Interviewer: The target is late endosomal/lysosomal adaptor and MAPK and MTOR activator 5 from Caenorhabditis, with this sequence: MEAKLNQNIQKMMTHVGANGVCVADINGLPMISKGNLDSRIAASSTLMMSDARNFSNSTKNENPIITLHSTNGSKLTIVNKLGETVTLHSK

The starting binder is a nanobody, numbered sequentially like the target rather than by an antibody scheme: QVQLAESGGGLVQPGGSLRLSCSASGGTYSILFMGWYRQAPGKQRELVASILWYDDTFTNYADSVKGRFTISRDNVEKRVYLEMNNLKPEDTAVYYCNANTLYGEYWGQGTQVTVSS

Predicted complex (target, then binder):
């Protein structure tokens, strides 16, 4: 499981071109971080995803996608996959 | 868990166009990103194009296909496309659809693209 996680996150870095990736478990604890994102972002990203669910309509229970755009043109994307929070940095 | 089916391959003349389609089924909510790969006889499988499942502005292309190939997705139909224009004989290969989750990697069976006069 952990080896496959590492392989797939590395593939995301190299084949999709992410500059950094951080994966947090359901409790917001870091599972892996690569590139220009370090493990300290895990708790913040998890909290943001938890709060963002408050915008969900009661008739649909879908996890939102959070995108933060920097003034320098870079982007953070935060998604939830089966309880785990994935944060991706792009150029 | 994720199942992939490619379609759209065939024989085409140099300069022609094809559109490949990849249909995803099963645990599609778990997909993080998808891509198209190709393998020509005697060569290793290589990345052609990739796309994030939830953000279609996040794409990547092999240098050899930039400006000619376009990857896109259809969220409603759970499909990923590869639009191939200005095809060249060196594009001849079996093209594979690929889907990636946090813990899994899934491949289609491949579709043959042949560019020949």
């Amino acid at each position: 499981m952990e080896a496959k996680l590492n392989q797939n996150i590395q593939k995301m870095m190299t084949h999709v071109g992410a500059n950094g990736v951080c994966v947090a478990d359901i409790n917001g604890l870091p599972m892996i971080s690569k590139g220009n994102l370090d493990s300290r972002i895990a708790a913040s990203s998890t909290l943001m995803m938890s709060d963002a669910r408050n915008f969900s309509n009661s008739t649909k229970n879908e996890n939102p996608i959070i995108t933060l755009h920097s003034t320098n043109g870079s982007k953070l994307t935060i998604v939830n996959k089966l309880g785990e929070t994935v944060t991706l940095h792009s150029k | 868990q994720v199942q992939l089916a490619e379609s759209g391959g065939g024989l085409v003349q140099p300069g022609g166009s094809l559109r490949l389609s990849c249909s995803a089924s099963g645990g599609t909510y778990s997909i993080l990103f998808m891509g198209w790969y190709r393998q020509a006889p005697g060569k290793q499988r290589e990345l052609v194009a990739s796309i994030l499942w939830y953000d279609d502005t996040f794409t990547n292309y092999a240098d050899s296909v930039k400006g000619r190939f376009t990857i896109s997705r259809d969220n409603v139909e759970k499909r990923v496309y590869l639009e191939m224009n200005n095809l060249k004989p060196e594009d001849t290969a079996v093209y594979y659809c690929n889907a990636n989750t946090l813990y899994g990697e899934y491949w289609g069976q491949g579709t043959q693209v042949t560019v020949s006069s």

What does the site look like?

Designer: The target offers a helical stretch, including Asn8, Lys11, Met12 and His15, and strands carrying Lys75, Lys81, Glu84 and several hydrophobic residues. All three of the nanobody's binding loops, CDR1 to CDR3, reach this surface, as does part of its framework. Every structure and binding outcome here is computed rather than measured.

Interviewer: How does the nanobody respond to Y54A, in CDR2?

Designer: The calculation favors it. Tyr54 lies against the target's Ile65, Thr77, Val79 and Lys81, whereas alanine reaches only Ile65. Elsewhere, the binder's Ser50 gains contact with target Val16, and its Tyr29 loses a backbone hydrogen bond to target Lys81. The bulky ring may fit awkwardly, though the contacts alone don't explain the gain. This becomes the best design so far.

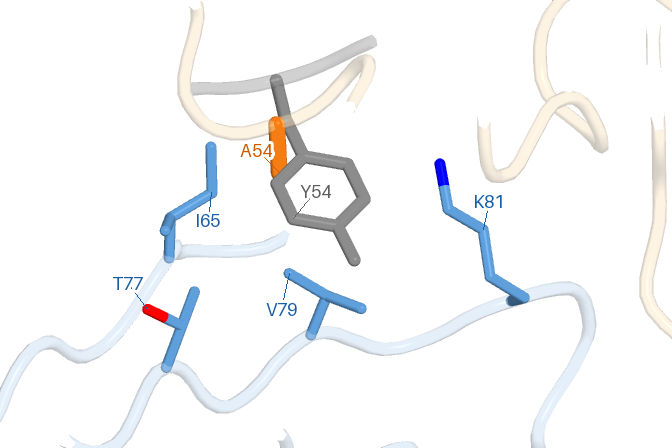
Y54A with target Ile65, Thr77, Val79 and Lys81, showing the old side chain in gray, the new one in orange and target residues in blue. These views use one predicted model apiece and draw its polar contacts as dashes; the discussion ignores those that don't recur across predictions.

Interviewer: What about adding T101S, in CDR3?

Designer: It is predicted to be harmless, with no real gain. Both residues hydrogen-bond to the target's Asn8 through their backbone, so threonine's methyl group seems dispensable. The binder's Tyr29 recovers its bond, but the substitution isn't kept.

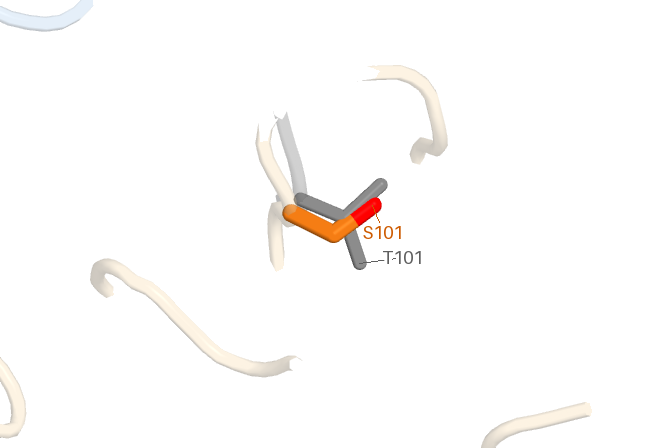
T101S, with no target residue near enough to be drawn.

Interviewer: And F33Y in CDR1 together with L102S in CDR3?

Designer: That mutant is strongly disfavored and is dropped. Phe33 normally rests on the target's Lys11, Met12 and Val16, and Leu102 on its Leu5, Val23, Glu84 and Val86. The mutant can't be placed reliably on the target. Both substitutions bring a hydroxyl to largely greasy surroundings, so either could be responsible.

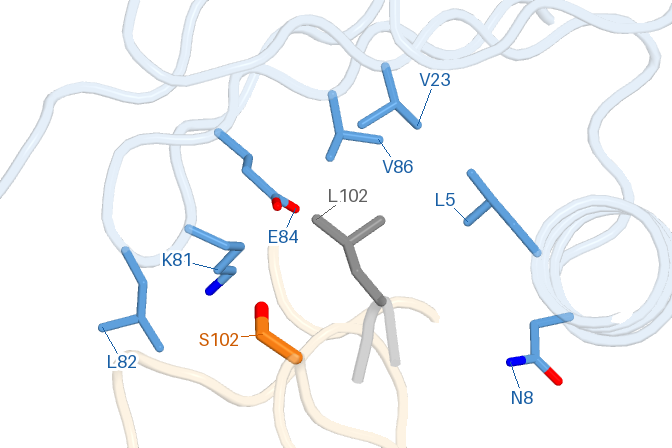
L102S with target Leu5, Asn8, Val23, Glu84 and Val86.

Interviewer: What does T57E do in CDR2?

Designer: The calculation is indifferent. In the best design so far, Thr57 only grazes the target's Lys75, and glutamate finds no lasting partner despite that positive charge nearby. Threonine stays.

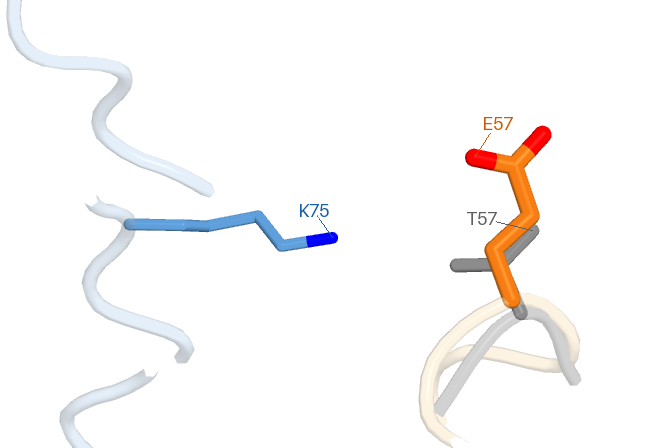
T57E with target Lys75.

Interviewer: Suppose I31K in CDR1 comes with G104D in CDR3.

Designer: The pair is predicted to be harmless, but no better. Lys31 keeps isoleucine's backbone hydrogen bond to the target's Lys81. Asp104 keeps glycine's to target Asn8 and adds a salt bridge to target Lys4. An exposed charge pair may bring little because water already satisfies both partners. Neither is kept.

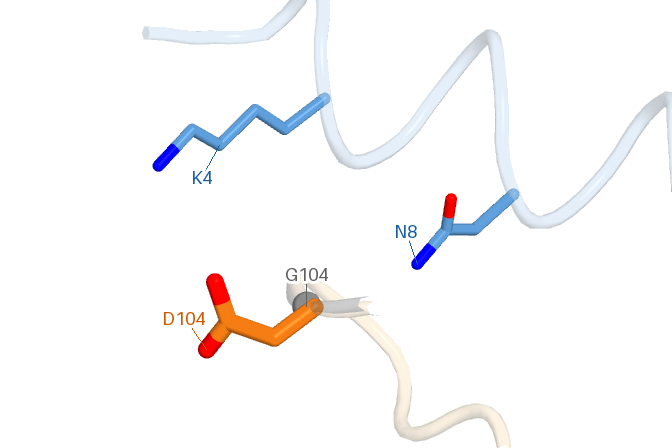
G104D with target Lys4 and Asn8.

Interviewer: How does F58R fare, in CDR2?

Designer: It comes out neutral and is set aside. Phe58 covers the target's Val16, Gly17, Ala18 and Ser90. Arginine instead hydrogen-bonds to Ser90 and the backbone of target Lys91, while coming close to the like charge of target Lys75. The gains and costs may cancel, and the ring appears replaceable.

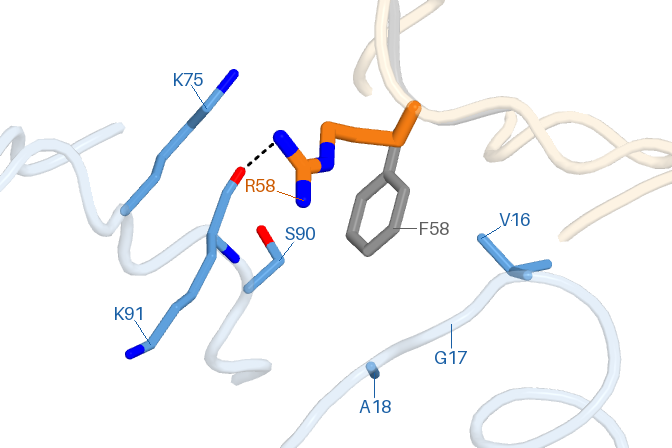
F58R with target Val16, Gly17, Ala18, Lys75, Ser90 and Lys91.

Interviewer: What happens with L102F in CDR3?

Designer: It is predicted to be harmful. Phenylalanine keeps leucine's contacts and also reaches the target's Ile9 and Lys81. But contacts shift elsewhere: the framework's Tyr37 no longer packs against target His15, and its Asn60 loses a hydrogen bond to that residue's backbone. I infer that the larger ring nudges the nanobody out of position. Leucine remains.

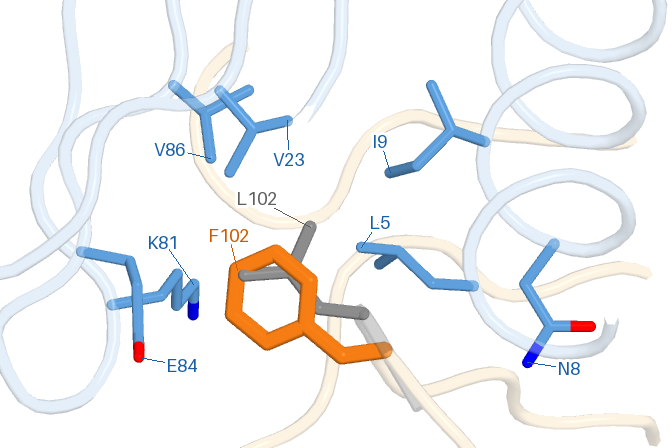
L102F with target Leu5, Ile9, Val23, Lys81, Glu84 and Val86.

Interviewer: And F58V in CDR2 with E105D in CDR3?

Designer: This mutant is favored by the calculation and becomes the best design so far. Of phenylalanine's partners, valine retains only the target's Ser90, while Asp105 preserves glutamate's salt bridge to target Lys11. The binder's Tyr29 regains its bond to target Lys81, its Leu32 meets target Val86, and its Asn100 hydrogen-bonds to target Asn8. Smaller side chains may let the loops settle better, but neither substitution can claim the credit alone.

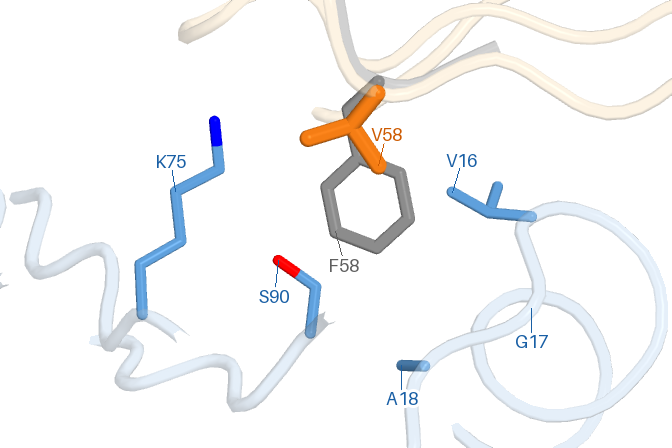
F58V with target Val16, Gly17, Ala18 and Ser90.

Interviewer: Take S50N in CDR2, plus N100Y, L102I and G104T in CDR3.

Designer: Together they are predicted to be very harmful. Asn50 keeps serine's contacts with the target's His15 and Val16. Tyr100 trades asparagine's hydrogen bonds to target Asn8 and Lys11 for one to His15 and broader packing on the helix. Ile102 loses target Leu5, Thr104 hardly reaches Asn8, and the binder's Asn98 lets go of Lys11. The eroded polar network is a plausible cause, though I can't separate the substitutions. None is kept.

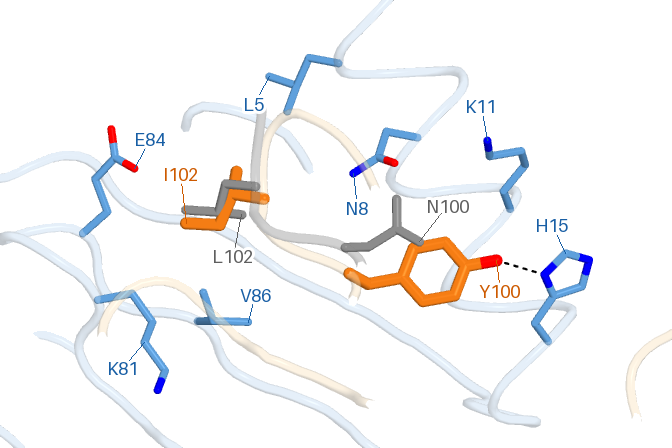
L102I and N100Y with target Leu5, Asn8, Lys11, His15, Glu84 and Val86.

Interviewer: What does T101S do now that Val58 and Asp105 are present?

Designer: Again the prediction hardly moves. The backbone bond to the target's Asn8 survives, as expected for a contact that doesn't use the side chain. Thr101 stays.

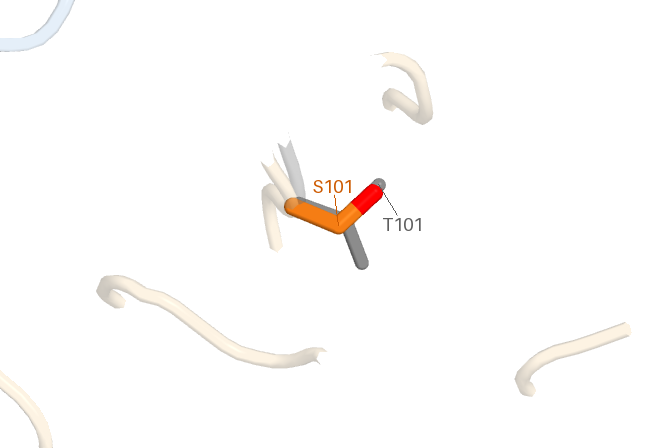
T101S, with no target residue within drawing range.

Interviewer: How about A54Y and V58I in CDR2, with G104S and D105E in CDR3?

Designer: The calculation disfavors them, so they are dropped. Tyr54 extends beyond the target's Ile65 to Val79 and Lys81, hydrogen-bonding to the latter, and Ile58 adds contact with target Lys75. Ser104 and Glu105 keep their predecessors' interactions, but the binder's Asn100 loses its bond to target Asn8. The result fits the earlier preference for Ala54, without isolating it.

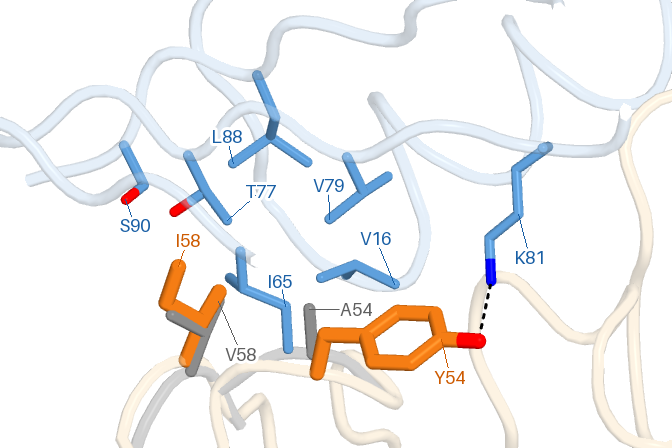
A54Y and V58I with target Ile65, Val79, Lys81 and Ser90.

Interviewer: And M34A in CDR1, with L52Y, T57E and V58I in CDR2?

Designer: That combination is predicted to be helpful and becomes the best design so far. Position 34 has no persistent target contact either way. Leu52 touches only the target's Leu88, while tyrosine also spans its Met12 and Thr77. Glu57 replaces threonine's hydrogen bond to target Lys75 with a salt bridge, and Ile58 packs against that lysine as well as Ser90. Fuller packing and charge pairing could both contribute. Still, T57E was neutral earlier and V58I was part of a disfavored mutant, so context may matter.

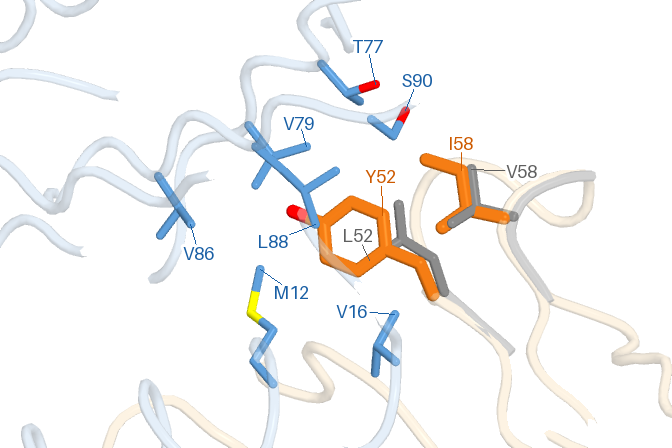
L52Y and V58I with target Met12, Thr77, Leu88 and Ser90.

Interviewer: What follows from Y52W at that CDR2 position?

Designer: Tryptophan is disfavored by the calculation. It holds on to the target's Met12 and Leu88 but loses Thr77. Its broader double ring probably suits the space between helix and strands less well, so tyrosine stays.

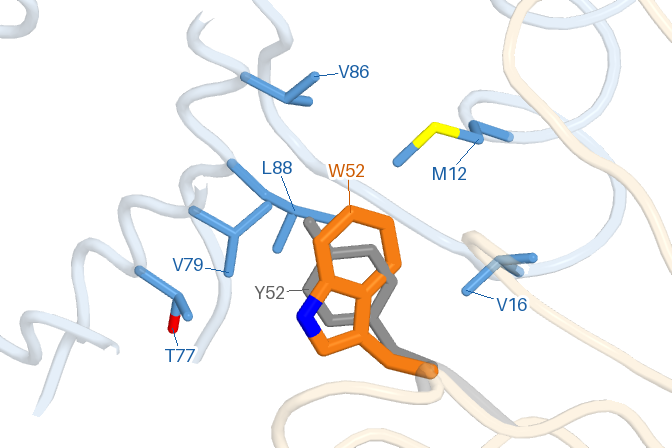
Y52W with target Met12, Thr77 and Leu88.

Interviewer: And N100T, in CDR3?

Designer: It is predicted to be harmless, without improving anything. Threonine still hydrogen-bonds to the target's Lys11 and touches its Asn8 instead of bonding to it. That particular bond therefore looks optional. Asn100 is retained.

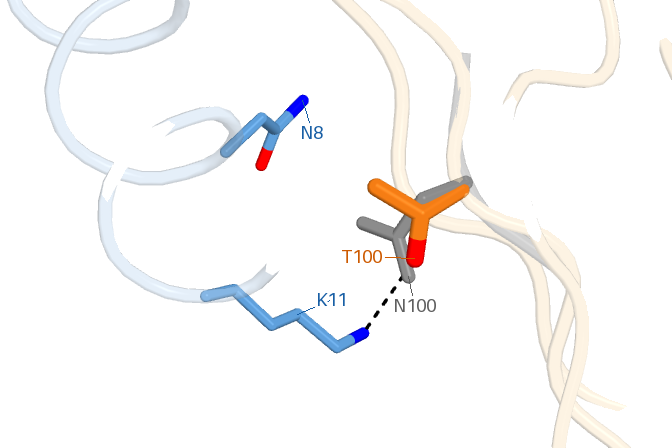
N100T with target Asn8 and Lys11.

Interviewer: What of I31A in CDR1, with L102Y, Y103L and G104D in CDR3?

Designer: The calculation heavily disfavors this mutant, and it is discarded. No trustworthy bound arrangement emerges. Tyr102 puts a large polar ring where leucine fits, and Leu103 can't reproduce tyrosine's side-chain hydrogen bonding near the target's Glu84. Positions 31 and 104 bond through their backbones and tolerated change earlier, so I suspect the other substitutions more.

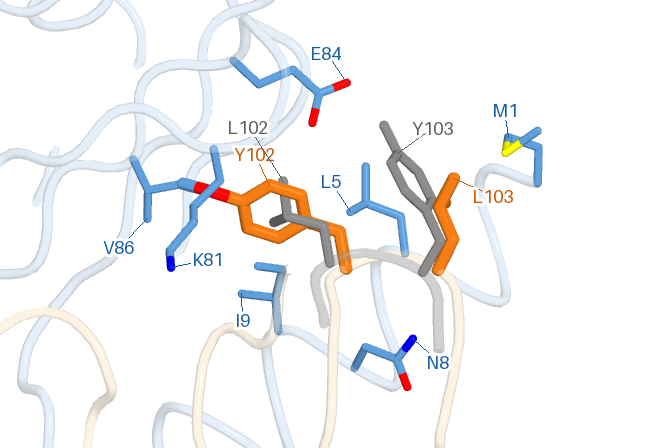
L102Y and Y103L with target Leu5, Asn8, Glu84 and Val86.

Interviewer: And D55G in CDR2 with T101S in CDR3?

Designer: The pair is predicted to be severely harmful, with no dependable placement on the target, and isn't kept. Glycine removes Asp55's salt bridge to the target's Lys75 and may loosen the loop. Since T101S was neutral in earlier designs, D55G is the likelier cause, although it never appears alone.

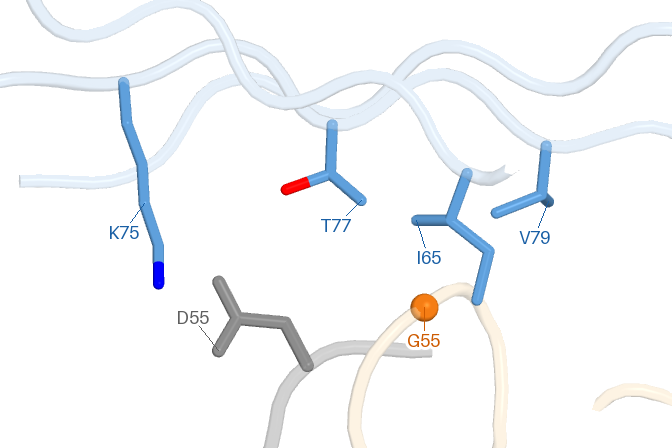
D55G with target Ile65, Lys75, Thr77 and Val79.

Interviewer: Which design comes out best overall?

Designer: The one carrying M34A, L52Y, Y54A, T57E, F58I and E105D. It is strongly favored over the start, and its interface is predicted with confidence.

Its sequence is: QVQLAESGGGLVQPGGSLRLSCSASGGTYSILFAGWYRQAPGKQRELVASIYWADDEITNYADSVKGRFTISRDNVEKRVYLEMNNLKPEDTAVYYCNANTLYGDYWGQGTQVTVSS

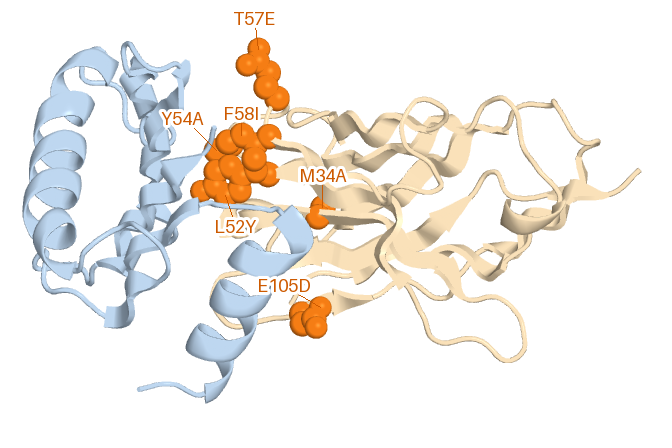
The final complex, with the target pale blue, the binder pale orange and side chains that differ from the start as orange spheres.

Interviewer: What does this target want from a binder?

Designer: The predictions favor hydrophobic side chains of the right size. Binder Leu102 suits the patch around target Leu5, Val23 and Val86, and binder Leu32 and Phe33 cover target Met12. In CDR2, the preference is for tyrosine at 52 and alanine at 54, with a modest aliphatic residue at 58.

Around that packing, the favored design offers acids to the target's lysines: Asp55 and Glu57 to Lys75, and Asp105 to Lys11. A small polar residue at binder position 100 also bonds to Lys11, and binder Tyr103 to target Glu84. The binder's Tyr37, Ser50 and Asn60 hold target His15, while the CDR3 backbone holds target Asn8.

The calculations argue against tryptophan at 52, tyrosine at 54 and phenylalanine at 102. Less certainly, they warn against polar residues at 102 and against removing Asp55. Extra contacts alone don't make a design more favored.